# Designing a minibinder against a bacterial NO VEIN C-terminal domain protein

The starting design is a 64-residue minibinder with three helices, a strongly acidic N-terminus and a leucine-rich third helix. It does not sit in any one reliable position on its target, a bacterial Protein NO VEIN C-terminal domain-containing protein. All structures here are computed, and every effect on binding is a judgment from a model's assessment of the interface, not a measurement.

Target sequence: MKDPLDGLSVGALLNLHGQILARLREAKVLRSENNPAGDYTEWLLVQKLGLRLEPNSSKGFDAIDANGERIQIKGRRVTSRNTSRQLSVIRQLEEQPFDWLLAVIFDENWKVLRAMKLPWAAVTRYSTYRRHVNGHVLILRDHLLDDPSVQDITAQLSED

Starting binder sequence: DEEEEDEEAAGGMSPEERIEMKLSFAKHVTKQMIKQMKASGNADPEILALLELKARILELLLAQ

Folding the sequences together gives this model.
């Protein structure tokens, strides 16, 4: 039996996809159109770690954990073409805008390859100030786990 | 410090890689929503069908 979508052009597939999105938004199944990648990282962390998302992104952190501590969330997908684990720039790190960084590296299939929970002090210790972006950059290399203050949370995020 | 790792930000990814990343992510999220709805037992069958159709379209787009 032939798949009924077989033979549709890319344009037809995109059009149908847009109609499905409209129906799902009308039904209140979808909340956001503008940041689906960020939505997944945040959804995963809420689901697995019980975080409460901060609606006001201008506060310099993304979530509050069960202890009331401020959490910054960063995610990065690596592929065979681009294996870098460099996270996006951290602005005003010296102001201590968060208490913990939760950083997730996904493989090209969106499986969790590595995830870490770092206190602000470790982020400060291992990040490098970059003048051209006026901020700090952290590369999430596995050797950061040699620091006892850095927690490997990969297993917690990898379960169903 | 000026090695491949300086290029992570928003740069260093071709337009094709950005599209593939968005499609791959959308497929993954859609499949997780389907899994969650089936596990709940309270899934609206029309919503589930729309999500399954969405996932199939994304598979076809990724396969080109």
């Amino acid at each position: 039996m032939k798949d009924p979508l077989d033979g549709l052009s890319v344009g037809a597939l995109l059009n149908l996809h847009g109609q499905i999105l409209a129906r799902l938004r009308e039904a209140k199944v979808l909340r956001s159109e503008n940041n689906p990648a960020g939505d997944y990282t945040e959804w995963l962390l809420v689901q697995k770690l019980g975080l409460r998302l901060e609606p006001n992104s201008s506060k310099g952190f993304d979530a509050i954990d069960a202890n009331g501590e401020r959490i910054q969330i960063k995610g990065r997908r690596v592929t065979s073409r681009n294996t870098s684990r460099q996270l996006s720039v951290i602005r005003q790190l010296e102001e201590q805008p968060f208490d913990w960084l939760l950083a997730v590296i996904f493989d090209e299939n969106w499986k969790v390859l590595r995830a870490m929970k770092l206190p602000w002090a470790a982020v400060t210790r291992y990040s490098t100030y970059r003048r051209h972006v006026n901020g700090h950059v952290l590369i999430l290399r596995d050797h950061l786990l040699d620091d006892p203050s850095v927690q490997d949370i990969t297993a917690q995020l990898s379960e169903d | 410090d000026e090695e491949e790792e300086d290029e992570e930000a928003a740069g260093g990814m071709s337009p094709e890689e950005r599209i593939e990343m968005k499609l791959s992510f959308a497929k993954h999220v859609t499949k997780q929503m389907i899994k969650q709805m089936k596990a709940s037992g309270n899934a609206d069958p029309e919503i589930l069908a729309l999500l399954e159709l969405k996932a199939r379209i994304l598979e076809l787009l990724l396969a080109q």

Each round mutates the best binder so far, called the incumbent, and compares the result with it.

Round 1. Glu5 to Phe, in the binder's first helix, leaves predicted binding essentially unchanged. The glutamate has no reliable placement to compare against, and the phenylalanine only grazes the target's Gln86 and Arg130. An aromatic ring usually helps by burying surface, and such a glancing contact probably buries little. The starting design remains the incumbent.

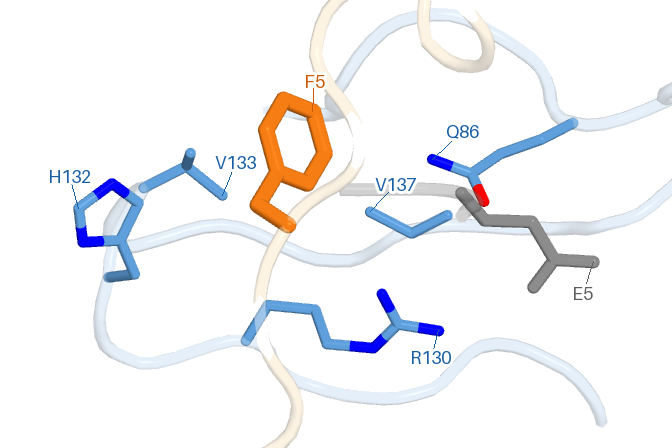
Glu5 to Phe near target Gln86 and Arg130, with the old binder overlaid on the new pose, the old side chain gray, the new one orange and target residues blue. Each close-up shows one of several predicted models, with close polar atoms joined by dashes; the description keeps to bonds found in a majority of the models.

Round 2. Leu53 to Ile, in the third helix, is computed to be neutral. The mutation moves a branch point in the side chain while keeping its size and hydrophobicity. Neither version settles convincingly on the target, so there are no trustworthy contacts to interpret, and Leu53 stays.

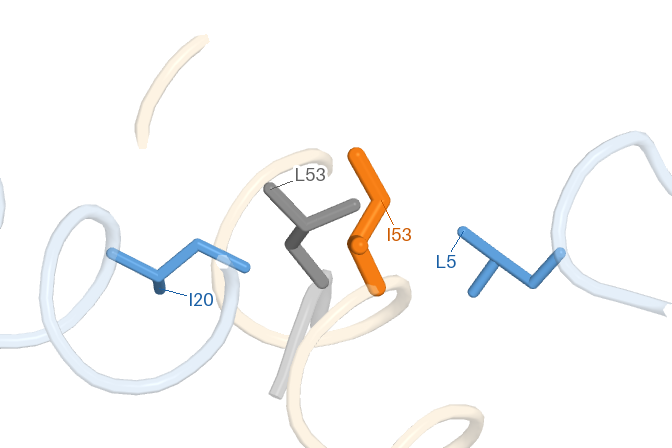
Leu53 to Ile, with target Leu5 and Ile20.

Round 3. Asp1 to Gln and Glu5 to His, made together, bring no appreciable change in predicted binding. Both remove negative charge from the binder's acidic end, one in the terminal loop and one in the first helix. The binder's placement is as uncertain as before, and neither mutation is kept.

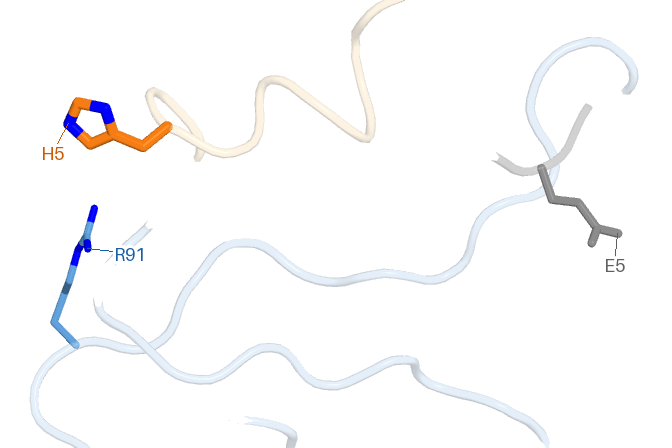
Glu5 to His near target Arg91, with the old binder overlaid on the new pose.

Round 4. With Glu7 to Ala, again in the first helix, the binder is predicted to bind about as well as the incumbent. Alanine generally suits a helix, but here it finds no consistent partner on the target, and the glutamate had no dependable position either. The starting sequence stands.

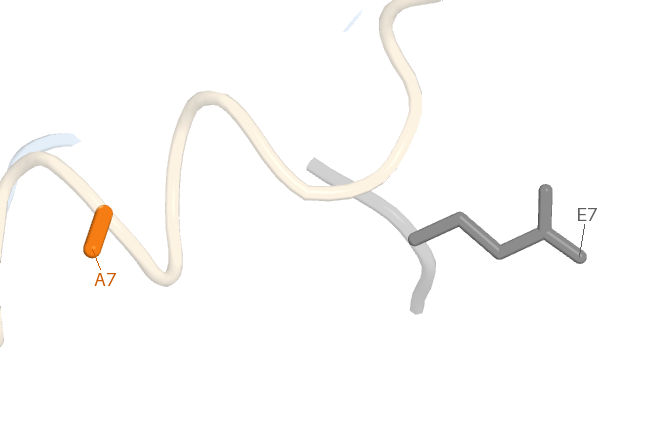
Glu7 to Ala, with the old binder overlaid on the new pose and no target residue near enough to draw.

Round 5. Lys54 to Arg, in the third helix, is computed to be favorable. Where the lysine had no settled placement, the arginine hydrogen-bonds to the target's His17 and lies against His17, Ile20 and Leu21, all on one target helix. Arginine plausibly suits this mixed surface because its hydrocarbon stem can cover nonpolar side chains while its broad guanidinium tip reaches a polar partner. This variant becomes the incumbent.

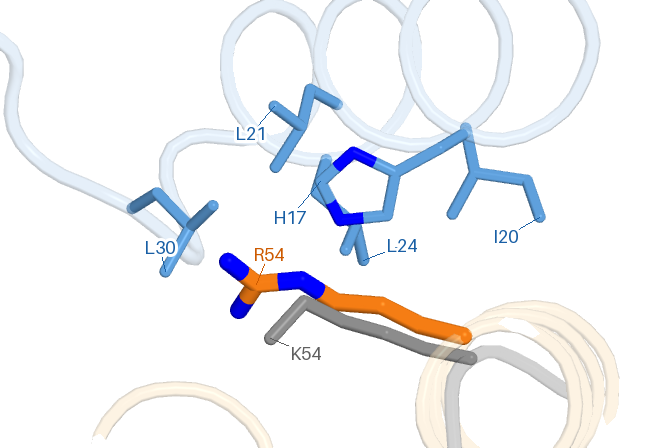
Lys54 to Arg, with target His17, Ile20, Leu21, Leu24 and Leu30.

Round 6. Met21 to Tyr, in the second helix, makes little difference to predicted binding. The methionine rests against the target's Trp110, and the tyrosine keeps that contact while adding Arg77. However, the binder shifts, and its Ser24 loses a hydrogen bond to Trp110. The gain and loss may simply cancel. Met21 is retained.

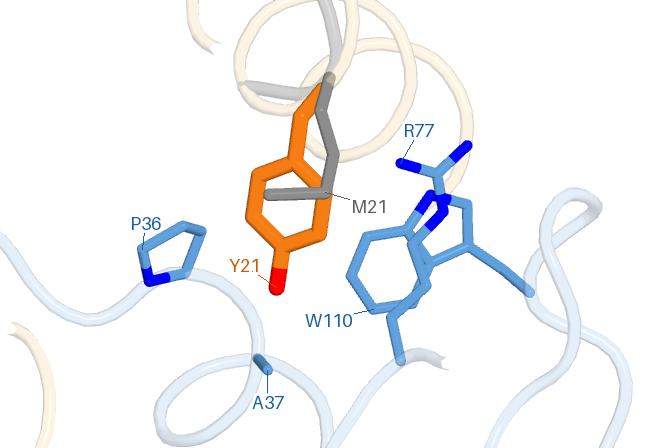
Met21 to Tyr near target Pro36, Arg77 and Trp110, with the old binder overlaid on the new pose.

Round 7. The binder carrying both Phe25 to Ala and Gln36 to His, in the second helix, is predicted to bind more tightly. Phe25 lay against the target's Asp39, Tyr40 and Trp110, whereas the small alanine meets Pro36 and Trp110. Gln36 had no lasting contact, but His36 hydrogen-bonds to the target's Tyr40 and nestles against Tyr40, Trp43 and Leu44. The binder moves: its Val29 reaches Trp110, and its Gln32 and Met33 reach Tyr40, while His28 leaves Tyr40 and Ser24 loses its hydrogen bond to Trp110. Removing one ring and adding another further along may let the helix seat better on this aromatic patch, though neither mutation can be credited alone. Both are carried forward.

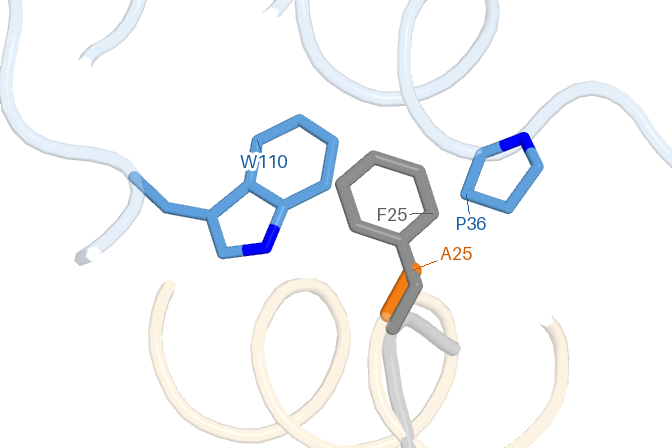
Phe25 to Ala near target Pro36 and Trp110, with the old binder overlaid on the new pose.

Round 8. Arg54 to Lys, restoring the original residue, is computed to be unfavorable. Lysine still touches the target's His17, Ile20 and Leu21, but the hydrogen bond to His17 is gone. The pose shifts too, and the binder's Met33, His36 and Met37 lose contact with Tyr40, Leu44 and Trp43, respectively. A new salt bridge from binder Glu17 to target Arg81 does not make up the difference. Since both side chains are positive, arginine's advantage likely lies in its shape and hydrogen bonding. Arg54 stays.

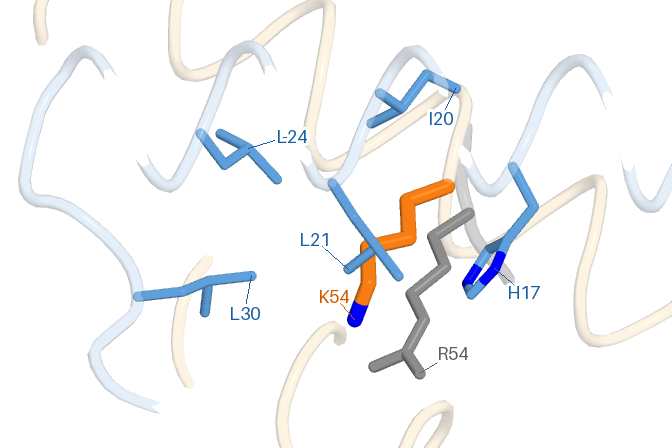
Arg54 to Lys, with target His17, Ile20, Leu21, Leu24 and Leu30.

Round 9. Glu3 to Asp together with Ile57 to Val gives a predicted tie with the incumbent. In the N-terminal loop, either acid merely brushes the target's Asn35. In the third helix, valine keeps isoleucine's contacts with the target's Leu13, Leu16 and His17, although the binder's Leu50 loses touch with Ile20. A slightly smaller hydrophobic residue appears tolerable at position 57, but neither mutation is adopted.

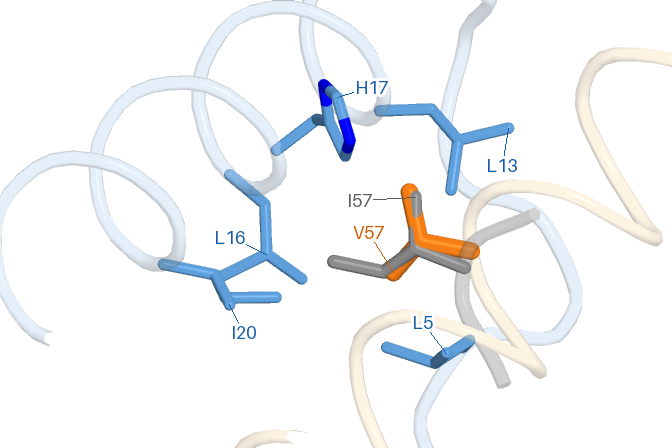
Ile57 to Val, with target Leu5, Leu13, Leu16, His17 and Ile20.

Round 10. Asp1 to Ser has no real effect on computed binding. The aspartate at the tip of the binder holds no regular contact, and the serine only skims the target's Asn35. Chain ends are often mobile, which may be why losing this charge matters so little. The incumbent is unchanged.

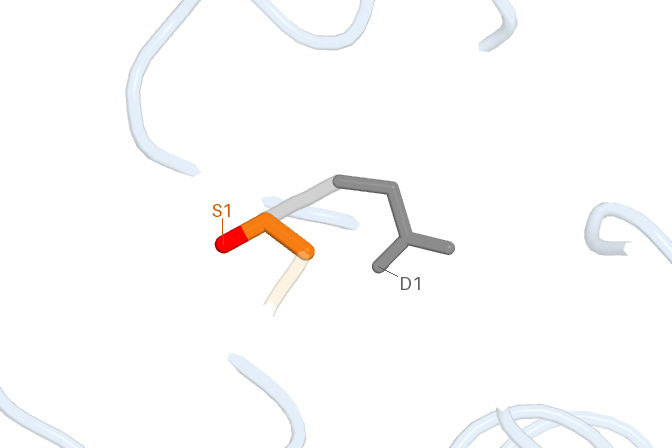
Asp1 to Ser, with the old binder overlaid on the new pose and no target residue within drawing range.

Round 11. For Glu2 to Asp, the prediction is again level with the incumbent. The glutamate touches the target's Val89 and forms a salt bridge with Arg91, and the shorter aspartate trades both for a faint contact with Asn35. That the loss goes unpenalized suggests this terminal salt bridge contributes little, as is common for ion pairs exposed to water. Glu2 remains.

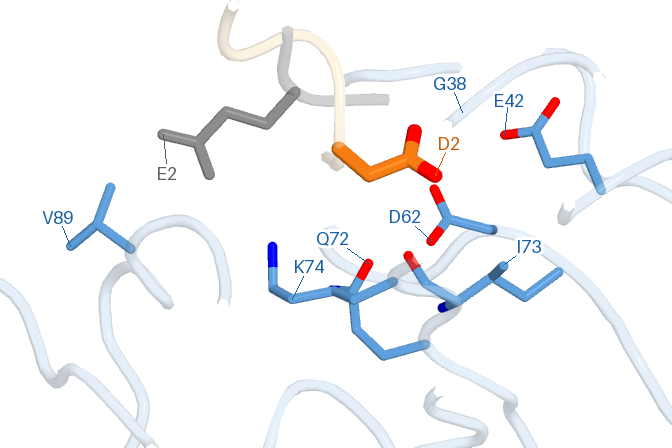
Glu2 to Asp, with target residues including Glu42, Lys74 and Val89.

Round 12. His28 to Gly, in the second helix, is computed to be strongly favorable. The histidine leaned on the target's Trp110, whereas glycine hardly reaches it, and the binder's Met33 also loses contact with the target's Leu30. The contacts alone do not explain the gain, and glycine normally destabilizes a helix. One possibility is that the histidine crowded Trp110, so removing it lets the neighboring residues fit better. The Gly28 variant takes over as incumbent.

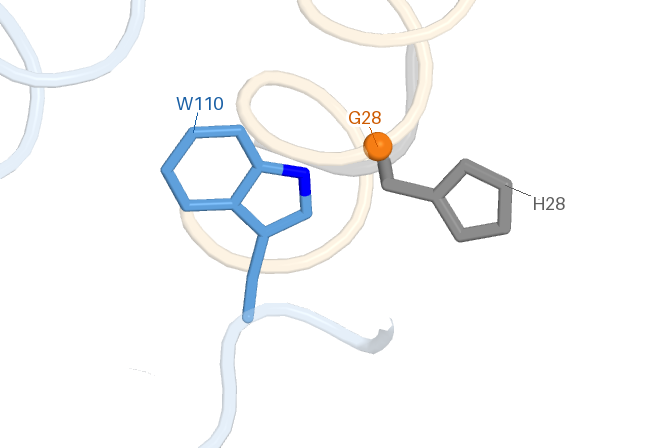
His28 to Gly, with target Trp110.

Round 13. After Gln32 to Tyr, one helical turn further on, the binder is predicted to bind much more weakly. Both residues contact the target's Tyr40 and Trp110, but with tyrosine present, the binder's His36 no longer rests against Tyr40 and Leu44. Binder Met33 regains Leu30, and binder Lys35 moves away from the like-charged target Lys111, yet neither rescues the design. The rigid ring is probably too bulky here and disturbs the fit of His36. Gln32 is kept.

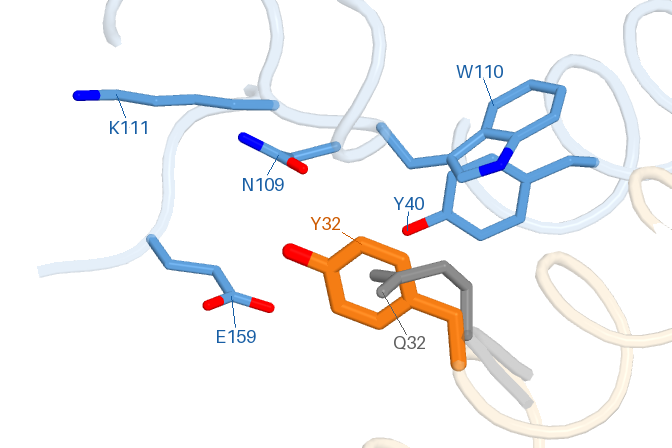
Gln32 to Tyr, with target Tyr40, Asn109, Trp110, Lys111 and Glu159.

Round 14. Pairing Glu2 to Asp with Ala39 to Lys is computed to be neither favorable nor unfavorable. In this incumbent Glu2 has no persistent partner, and aspartate comes only lightly against the target's Ser88 and Val89. In the second helix, alanine and lysine both touch the target's Asp160. Opposite charges could attract there, but no salt bridge appears, perhaps because Asp160 ends the target chain and is free to move. Both mutations are set aside.

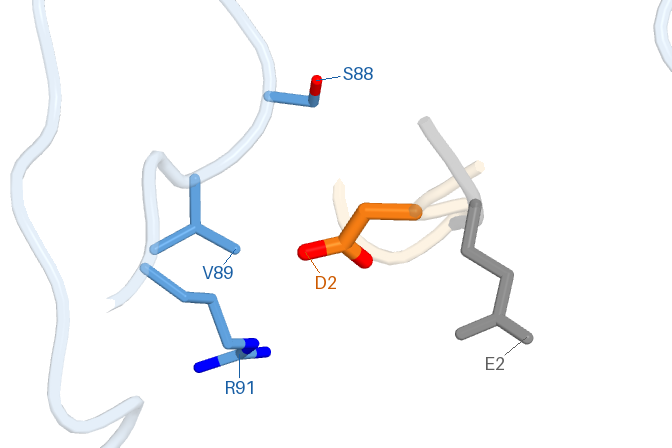
Glu2 to Asp, with target Ser88, Val89 and Arg91.

Round 15. Ile57 to Gln is computed to be highly unfavorable. Isoleucine sits against the target's Leu13, Leu16 and His17. Glutamine instead touches Leu5 and His17 and hydrogen-bonds to His17 and the backbone of Leu13. Meanwhile the binder's Arg54 loses both its hydrogen bond and its packing with His17. Further off, binder Ile47 moves from target Val29 to Ala27, and binder Met33 picks up Val29. The amide likely covers the leucines poorly and competes with Arg54 for His17, so new hydrogen bonds need not mean a better interface. Ile57 stays.

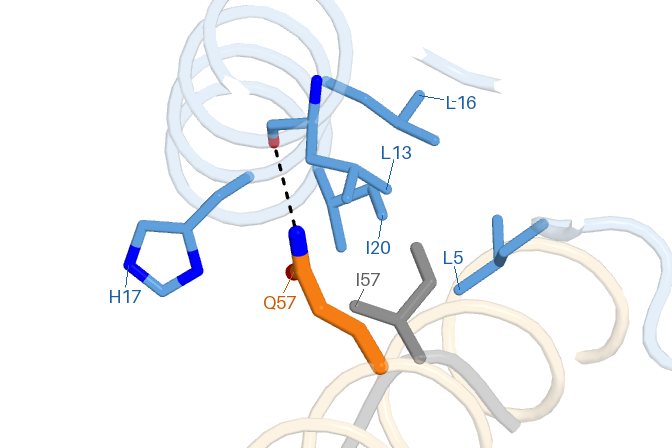
Ile57 to Gln, with target Leu5, Leu13, Leu16, His17 and Ile20.

Round 16. Ala9 to Asp combined with Ile57 to Val leaves predicted binding about where it was. In the first helix, Ala9 had no regular partner, while aspartate touches and hydrogen-bonds to the target's Asn82. Valine again preserves the contacts with Leu13, Leu16 and His17, though binder Leu50 loses Ile20 and binder Arg54 loses Leu21. Small gains and losses may offset each other, and the incumbent holds.

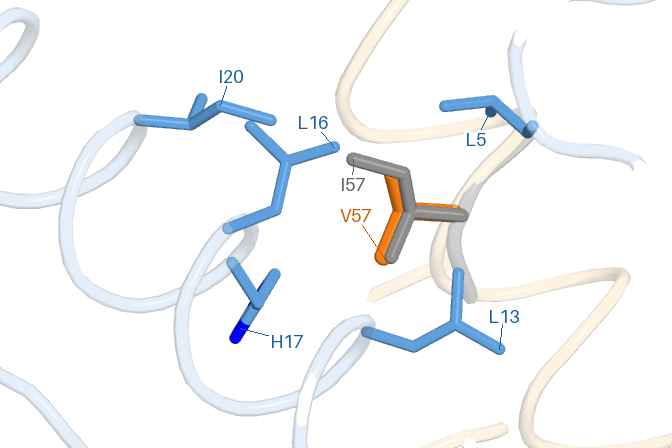
Ile57 to Val, alongside target Leu5, Leu13, Leu16, His17 and Ile20.

The best design carries Phe25 to Ala, His28 to Gly, Gln36 to His and Lys54 to Arg. It is predicted to bind far more tightly than the start, with a confidently modelled interface.

Final binder sequence: DEEEEDEEAAGGMSPEERIEMKLSAAKGVTKQMIKHMKASGNADPEILALLELRARILELLLAQ

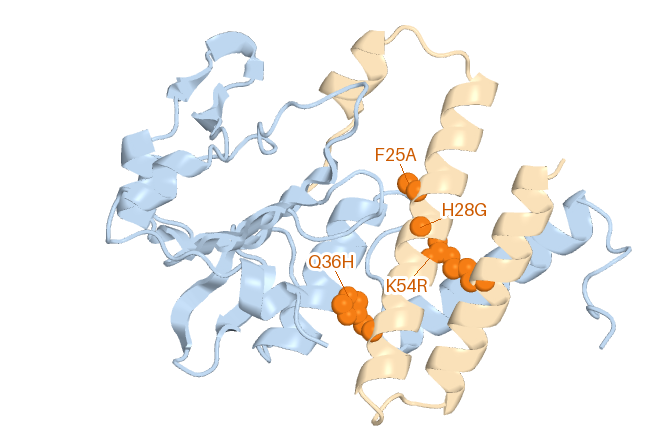
The whole final complex, with the target pale blue, the binder pale orange and side chains that differ from the start shown as orange spheres.

The predictions favor a binder that covers two patches of this target. Along the target helix from Val10 to Leu24, and at nearby Leu5, they favor a hydrophobic face, supplied by binder Leu50, Leu51, Leu53, Ile57, Leu60 and Leu61. Position 57 does best with a nonpolar side chain, isoleucine or apparently valine, and position 54 with an arginine that can hydrogen-bond to target His17. Binder Arg56 adds a salt bridge to target Asp3.

At the patch formed by target Pro36, Tyr40, Trp43, Leu44 and Trp110, the predictions favor a closely fitting second helix: glycine at 28, glutamine at 32, and the combination of alanine at 25 with a hydrogen-bonding histidine at 36. Binder Val29, Met33 and Met37 supply nonpolar contact. The choices to avoid are histidine at 28, a bulky ring such as tyrosine at 32, lysine at 54 and a polar amide at 57. None of the variants altering the acidic N-terminal region shows a computed benefit, so effort is better spent on the fit of the second and third helices.